# Point edits to an antibody Fv modelled against a Bacteroidota acylphosphatase

The target is an acylphosphatase from Bacteroidota.

Target sequence (residues cited without a prefix): MTALQITISGRVQGVGFRYYIFRAAQELRIKGIIKNLPDGKVYIEAEGDPQNIEIFLEKCREGPPLAYVTHIHITECLPSGYNDFRVAYGY

Starting Fv (heavy chain H: and light chain L:, each numbered sequentially): VH: QVQLQESGPGLVAPSQSLSITCTVSGFSRAFYRDNWVRQPPGKGLEWLGMISTSGSAYYNSALKSRLSISKDNSKSQVFLKMNSLHTDDTARYYCARANVWDMEYWGQGTTLTVSS VL: DIVLTQSPASLSASVGETVTITCRASGNIKNYLAWYQQKQGKSPQLLVYYADELADGVPSRFSGSGSGTQYSLKINSLQPEDFGSYYCQHDRGFTATFGGGTKLEIK

Modelled complex:
């Protein structure tokens, strides 16, 4: 079990990013949460199998066609015990 | 501070196998990729392959049949193995650690000469 | 595999000039391109990542640009310590490729 906090900078809001990542998480059995931040960034908490987390990070870097990722900040954390992957309300 | 150091045999005969070890110290991040890159004398850089934190290895497609990359996390070591050496494999061999994607940290390289 | 074509292969310029090195990819690499400098007898050093982001400690006279399949490294106000070889490199996905290199000689 690997758990990460991921912050993504660039043109990442209003481009279908959260839905794209949600689908990737379902395919890779990643649990956690994704939300838009007020400063235009996207924040993700992700936990899952280490090999699948690596593939998930490539998905985050790639993004959907209209996205433009300029930077990804990654911090290792303790697993929160998520049961699913969800898009956070309101933002 | 982060340091990478390659160690290898220096001189090897054609048709033999190469084994090079990269030892890494001073790095504390959880996610990284360890790359192998070579440079023949007077030539450019050629990416050989990498091994990820999880142990998955990926290779230059033209060389894949001859390459094996592995690691020992307990010793902070990464290994490059190359079979069926030819004189064209003469080069300086580097290991480089990417802070996930960008090869920020490089060793000094070790020279391999393949000669009869 | 993506092929990177660098040009020019070699370049001579005087101190204070501005030079531009180009890198063309055989397919869209979505700005997953880095530039490396290699001084004579030394290991490569990262200059630029994400096509246009300067690595820590790199002087602001260096700049990267481009998108899709076309990328450039620009060096303004060339200094004597800038001579050496320059390589572009992509890493879209799990594999990587280097360009053929550009040797920059200072007159």

All structures and binding effects described here, however plausible, are computed predictions and have not been measured.

## 1. Mutant H:R33I

Predicted binding with H:R33I worsens sharply. In the template, the best design so far and at this point the starting Fv, H:Arg33 of CDR-H1 forms a salt bridge with Glu58 on a target helix. The mutant yields no reliable pose, so its contacts cannot be read. A branched, hydrophobic side chain may be poorly suited to this site near an acidic residue. The edit is discarded.

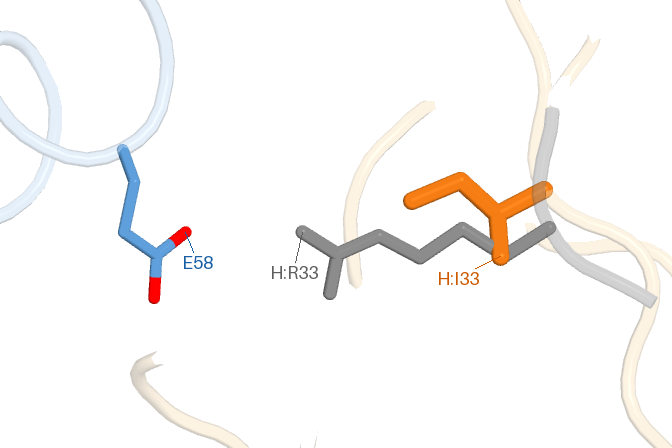
H:R33I and target Glu58, with the old side chain in gray, the new one in orange and the target in blue. Here and below, any dashes link polar atoms that lie close in one sampled model; the text goes by what most predictions agree on, which may be fewer bonds.

## 2. Mutant H:R33S

When introduced into this binder, H:R33S has little effect on predicted binding. Serine gives up the salt bridge with Glu58 and makes no lasting target contact, while L:Lys30 loses its salt bridge with Glu62 and L:Tyr32 its hydrogen bond to that residue's backbone. The arginine therefore seems dispensable, which suggests that the penalty for isoleucine comes from its shape or hydrophobicity. The template is unchanged.

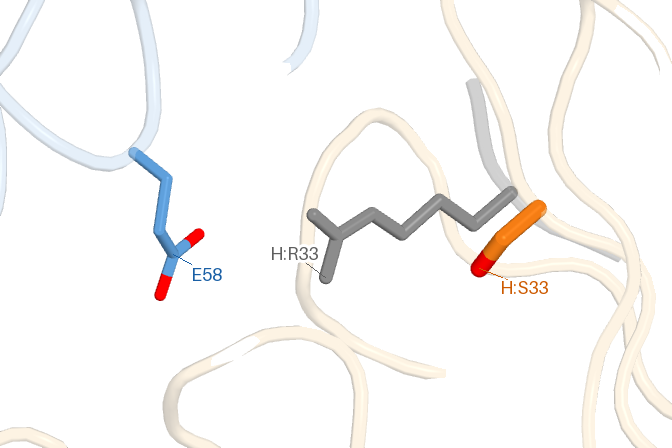
H:R33S shown with target Glu58.

## 3. Mutant L:Y50F

L:Y50F leaves predicted binding about the same. L:Tyr50 in CDR-L2 rests against Thr70 on a target strand, and phenylalanine does likewise. The ring appears sufficient for this contact without the hydroxyl. The template keeps tyrosine.

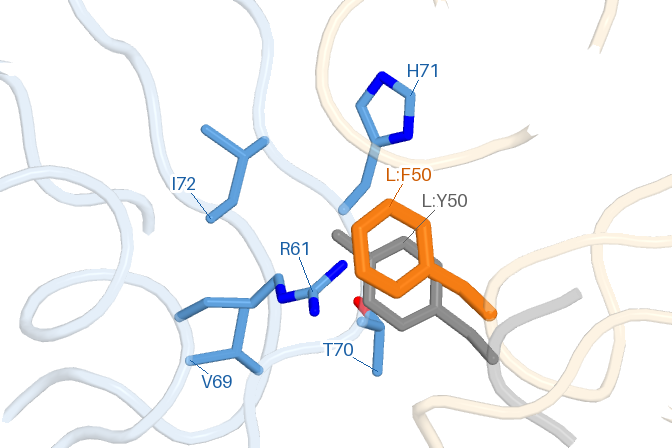
L:Y50F shown with target Arg61, Val69, Thr70, His71 and Ile72.

## 4. Mutant H:S54A

Carrying H:S54A, the modelled complex appears about as stable as the template. H:Ser54 in CDR-H2 lies against the helical residues Pro50 and Gln51, and hydrogen-bonds to Glu54 through both its backbone and its hydroxyl. Alanine preserves the packing and the backbone bond. A compact fit thus seems to matter more than the hydroxyl. The edit is not adopted.

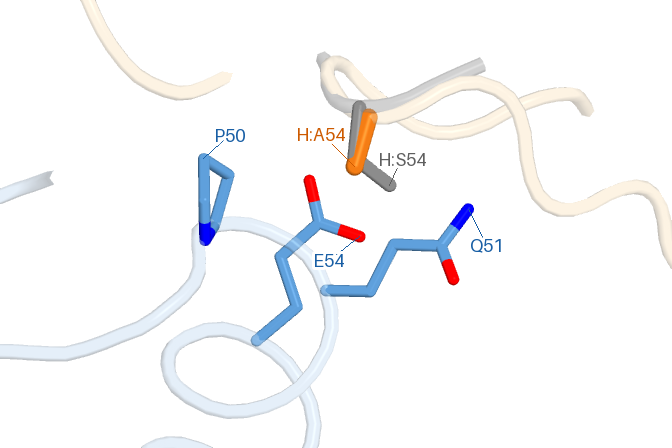
H:S54A shown with target Pro50, Gln51 and Glu54.

## 5. Mutant L:D52E

Predicted binding with L:D52E holds. L:Asp52 in CDR-L2 only grazes Tyr68 in a target loop, and the longer glutamate instead grazes Thr70. The charge is conserved and neither side chain engages the target closely, as would be expected of a tolerant position at the rim. Aspartate stays.

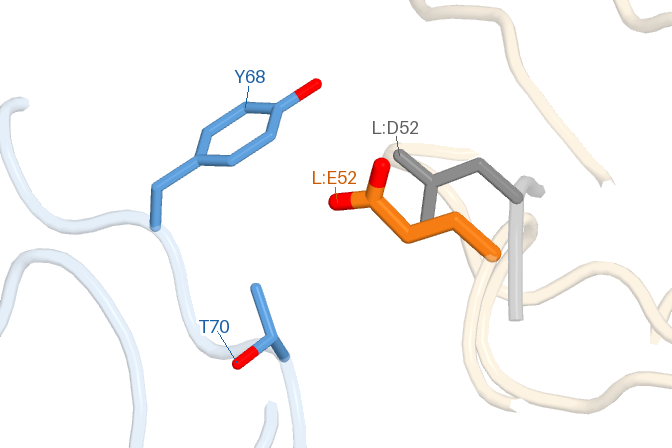
L:D52E shown with target Tyr68 and Thr70.

## 6. Mutant H:S52R

Introducing H:S52R impairs predicted binding to the target. H:Ser52 in CDR-H2 hydrogen-bonds to Glu54. Arginine lies along that glutamate, forms a salt bridge with it and bonds to the Gln51 backbone, and the H:Ala30 backbone gains a bond to Glu76.

However, H:Ser54 loses its hydrogen bonds to Glu54 and its packing against Pro50, and H:Arg33 comes close to the like-charged Arg61. The long side chain probably disrupts the loop's close fit, at a cost the new salt bridge cannot repay. The edit is discarded.

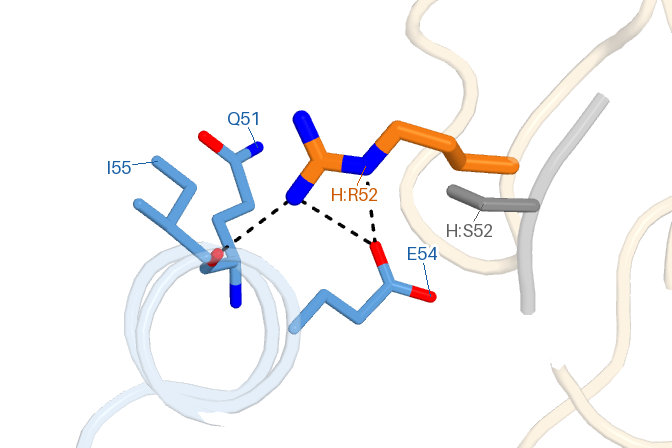
H:S52R shown with target Gln51, Glu54 and Ile55.

## 7. Mutant H:A30T

H:A30T gives a better predicted binder. H:Ala30 in CDR-H1 merely rests against Glu76 on a target strand, whereas threonine hydrogen-bonds to it. The backbone of neighbouring H:Phe31 also gains a bond to Glu76, although L:Tyr32 loses its bond to the Glu62 backbone. Supplying the carboxylate with hydrogen-bond donors plausibly secures this edge of the interface. The mutant becomes the template.

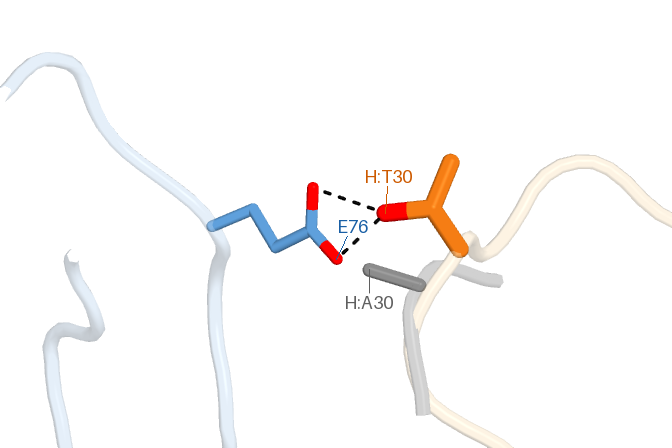
H:A30T shown with target Glu76.

## 8. Mutant H:F31Y

With H:F31Y, the modelled complex appears less stable than the template. H:Phe31 in CDR-H1 packs against Thr2, Leu4, Ile53, Glu54 and Leu57, where strand meets helix, and its backbone bonds to Glu76. Tyrosine retains only the Leu57 contact. The L:Tyr50 hydrogen bond to the Val69 backbone and the L:Arg92 salt bridge with Glu62 also disappear. The added hydroxyl may be too bulky or too polar for this largely hydrophobic patch. The edit is not adopted.

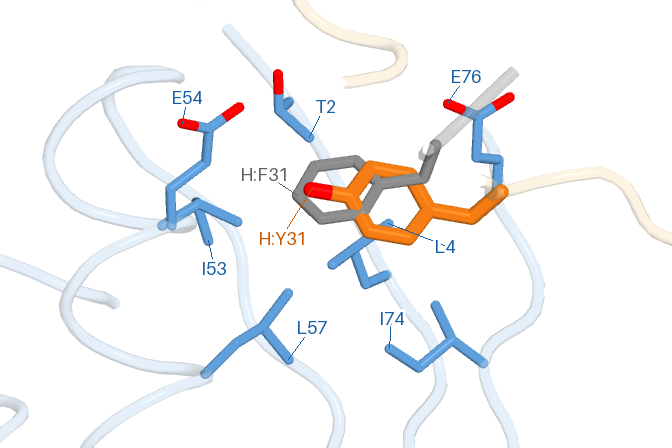
H:F31Y shown with target Thr2, Leu4, Ile53, Glu54, Leu57, Ile74 and Glu76.

## 9. Mutant H:S52T

Predicted binding with H:S52T is essentially unchanged. Threonine keeps serine's hydrogen bond to Glu54 and adds packing against it, while L:Phe94 loses its own packing against that glutamate. Unlike arginine, this small hydroxyl-bearing residue seems to fit without unsettling CDR-H2. The template keeps serine.

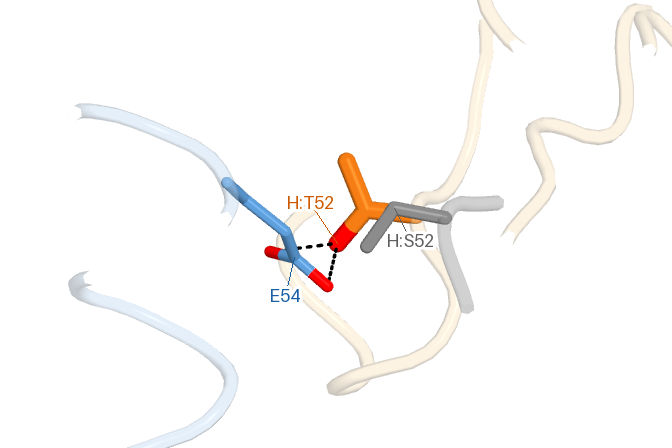
H:S52T shown with target Glu54.

## 10. Mutant H:S54D

In this binder, H:S54D is predicted to impair binding. Aspartate still packs against Pro50 and Gln51, but places a negative charge beside Glu54 where serine made hydrogen bonds. Further bonds are lost from H:Ser52 to Glu54, H:Ser56 to Gln51 and L:Tyr50 to the Val69 backbone, although H:Arg33 gains a salt bridge with Glu54. Because alanine is tolerated here, charge repulsion is a likelier cause than the missing hydroxyl. The edit is discarded.

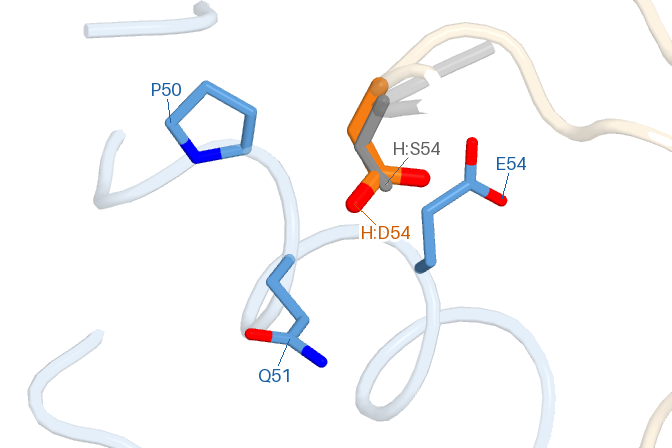
H:S54D shown with target Pro50, Gln51 and Glu54.

## 11. Mutant L:Y49F

L:Y49F yields a worse predicted binder. This framework position has only marginal contact with His71 on a target strand, as either tyrosine or phenylalanine. Next to it, L:Tyr50 loses its packing and hydrogen bond at Val69 and bonds to the Ile72 backbone instead. The effect may be indirect, since the edited residue's own contacts do not explain it. Tyrosine is retained.

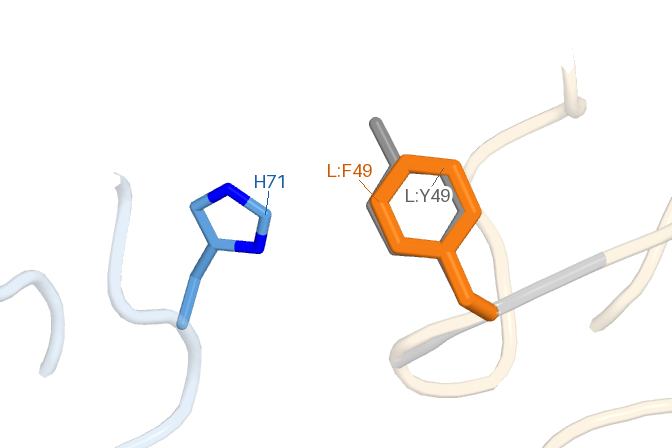
L:Y49F shown with target His71, with the old binder superposed on the new pose.

## 12. Mutant H:S54Y

The modelled complex carrying H:S54Y appears less stable than the template. Tyrosine packs against Thr2, Pro50 and Glu54, but forfeits serine's hydrogen bonds to Glu54 and its contact with Gln51. In CDR-H1, H:Thr30 and H:Phe31 lose their bonds to Glu76, and H:Phe31 trades Ile53 for Ile74.

New bonds from H:Ser56 to Glu54 and from L:Tyr32 to the Glu62 backbone evidently do not compensate. The ring is probably too large for a site that accepts serine or alanine. The template is unchanged.

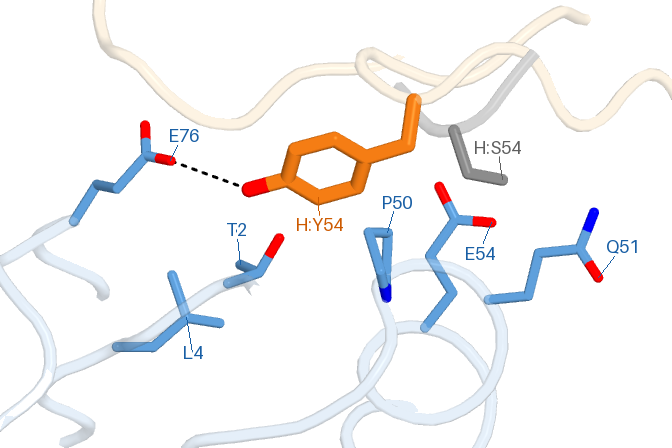
H:S54Y shown with target Thr2, Leu4, Pro50, Gln51, Glu54 and Glu76.

## 13. Mutant L:Y32K

Predicted binding with L:Y32K worsens greatly. L:Tyr32 in CDR-L1 packs against Arg61 and hydrogen-bonds to its backbone. Lysine does neither, and the pose shifts so that it and L:Tyr50 lie against Tyr68. The H:Asn99 backbone gains a bond to Arg61, but H:Arg33 approaches the same positive charge, H:Thr30 releases Glu76, and H:Phe31 leaves Ile53 and Glu54.

Replacing an aromatic ring with a flexible cation beside an arginine likely removes an anchor that orients the whole Fv. The edit is discarded.

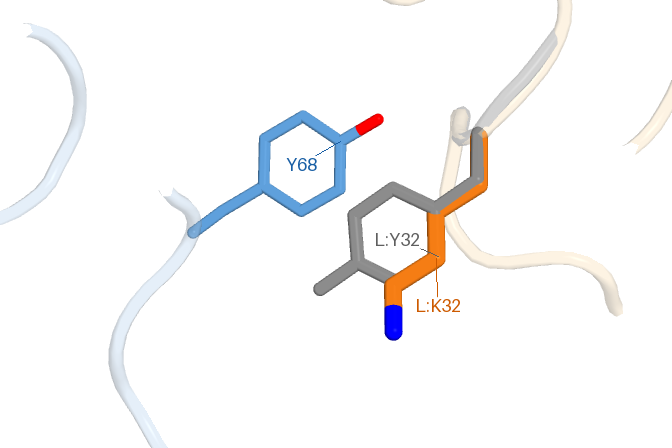
L:Y32K shown with target Tyr68, with the old binder superposed on the new pose.

## 14. Mutant H:F31V

When introduced into the template, H:F31V improves predicted binding. Of phenylalanine's contacts with Thr2, Leu4, Ile53, Glu54, Leu57 and Glu76, valine keeps only the packing against Leu4. Meanwhile, H:Thr30 gains packing against Glu76, and L:Tyr32 recovers its bond to the Glu62 backbone.

The contacts do not fully explain the gain, but a smaller side chain may let the surrounding loops settle more easily. Since valine also sheds contacts, the penalty for tyrosine more likely reflects size or polarity than lost packing. The new template carries H:A30T and H:F31V.

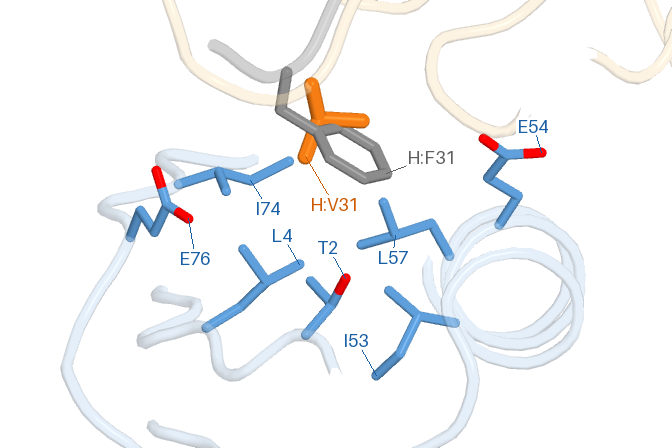
H:F31V shown with target Thr2, Leu4, Ile53, Glu54, Leu57, Ile74 and Glu76.

## 15. Mutant H:D102E

H:D102E brings no clear change in predicted binding. H:Asp102 in CDR-H3 has no persistent target contact, and glutamate just reaches Arg61 without forming a salt bridge. L:Tyr50 gains a bond to the Ile72 backbone, while L:Tyr32 loses its bond to the Glu62 backbone. The extra length seems insufficient to exploit the opposite charge, and aspartate stays.

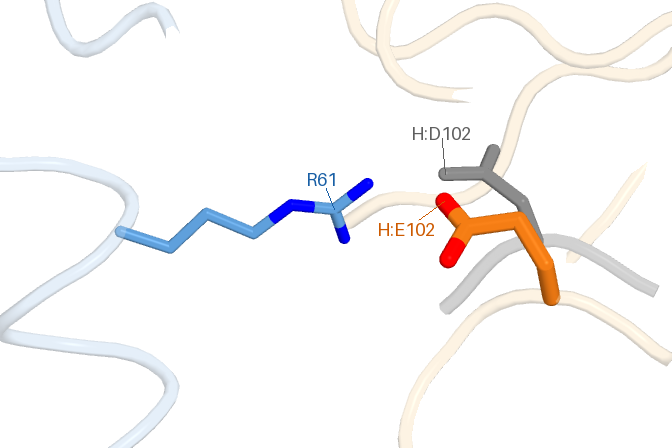
H:D102E shown with target Arg61.

## 16. Mutant H:S52T

Carrying H:S52T, now alongside H:F31V, the modelled complex appears about as stable as the template. Threonine again preserves the hydrogen bond to Glu54 and adds packing against it, and this time L:Tyr32 loses its bond to the Glu62 backbone. Serine and threonine thus seem interchangeable in both backgrounds. The edit is not adopted.

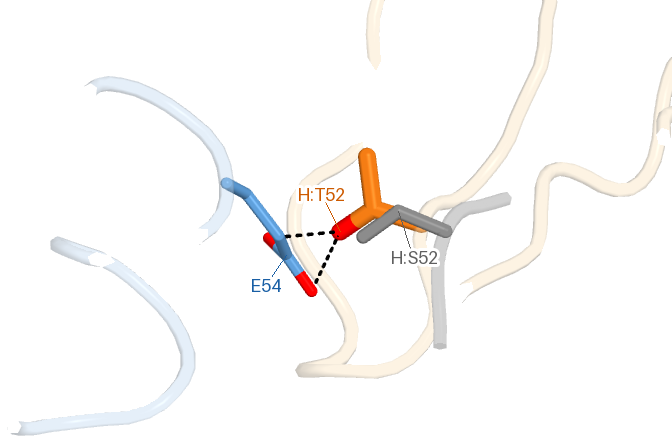
H:S52T shown with target Glu54.

## 17. Mutant H:S56A

Predicted binding with H:S56A holds steady. H:Ser56 in CDR-H2 hydrogen-bonds to Gln51, which alanine only brushes. The bond appears to contribute little, perhaps because water can satisfy the glutamine equally well. The template keeps serine.

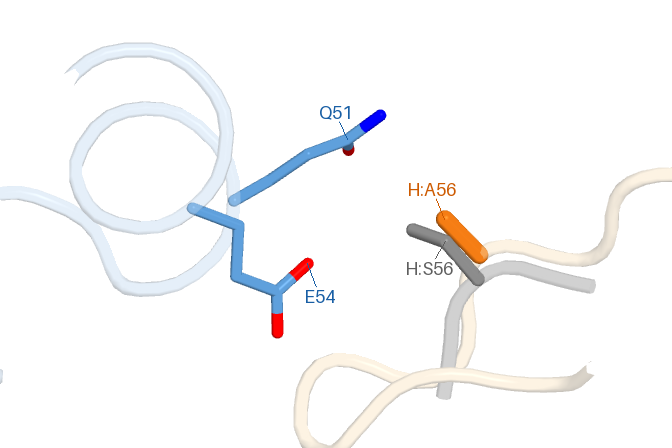
H:S56A shown with target Gln51 and Glu54.

## 18. Mutant H:T53S

Introducing H:T53S improves predicted binding to the target. H:Thr53 in CDR-H2 bonds to Glu54 through its backbone, whereas serine uses its side chain. L:Tyr49 gains packing against His71, while H:Thr30 and H:Val31 lose their packing against Glu76 and Leu4, respectively. Removing the methyl group may free the hydroxyl to face the carboxylate. The edit is carried forward.

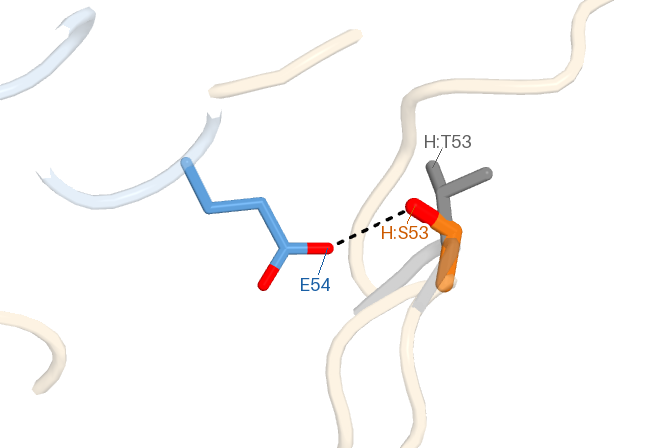
H:T53S shown with target Glu54.

## The best design and what the target favors

The best design combines H:A30T, H:F31V and H:T53S. It is predicted to bind far better than the starting Fv, and its interface is modelled with confidence.

Final sequence: VH: QVQLQESGPGLVAPSQSLSITCTVSGFSRTVYRDNWVRQPPGKGLEWLGMISSSGSAYYNSALKSRLSISKDNSKSQVFLKMNSLHTDDTARYYCARANVWDMEYWGQGTTLTVSS VL: DIVLTQSPASLSASVGETVTITCRASGNIKNYLAWYQQKQGKSPQLLVYYADELADGVPSRFSGSGSGTQYSLKINSLQPEDFGSYYCQHDRGFTATFGGGTKLEIK

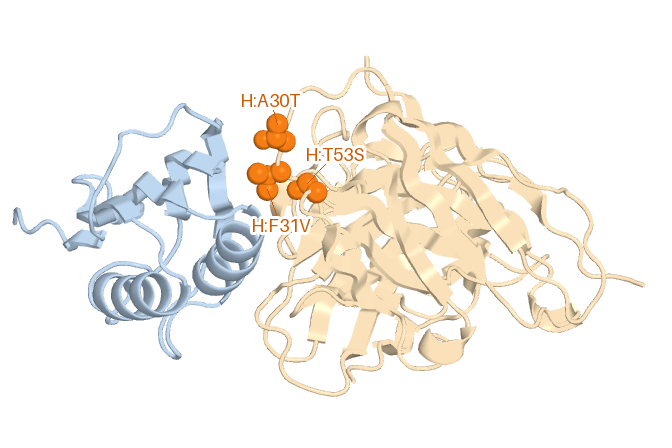
The whole final complex, with the target in pale blue, the binder in pale orange and the side chains that differ from the start as orange spheres.

On the heavy chain, the predictions favor small hydrogen-bond donors facing the target's glutamates. Glu54 is held by H:Ser52, H:Ser53 and H:Ser54, with serine preferred over threonine at H:53. Threonine is tolerated at H:52, as is alanine at H:54 or H:56. Glu76 favors threonine at H:30 and also bonds to the H:Val31 backbone in the final model. At that position, compact valine fares better than either aromatic residue tried.

Around Arg61, the predictions favor keeping the ring of L:Tyr32, with L:Tyr49 and an aromatic residue at L:50 against the nearby strand at Thr70 and His71. H:Trp101 packs against Leu57, Arg61, Ile72 and Ile74 and bonds to Glu58, while L:Phe94 covers Glu54, Ile55 and Glu58. L:Asp91 and L:Arg92 form salt bridges with Arg61 and Glu62, respectively. These CDR-H3 and CDR-L3 residues are not varied, so their importance is inferred from contacts alone.

The predictions disfavor bulk at H:52 or H:54, negative charge beside Glu54, tyrosine at H:31, phenylalanine at L:49 and, most strongly, isoleucine at H:33 or lysine at L:32. A salt bridge alone does not ensure better predicted binding: the one at H:33 can be spared, and the one added at H:52 accompanies a worse result. Overall, the models favor small, uncharged side chains that fit closely around Glu54 and Glu76, together with aromatic packing around Arg61.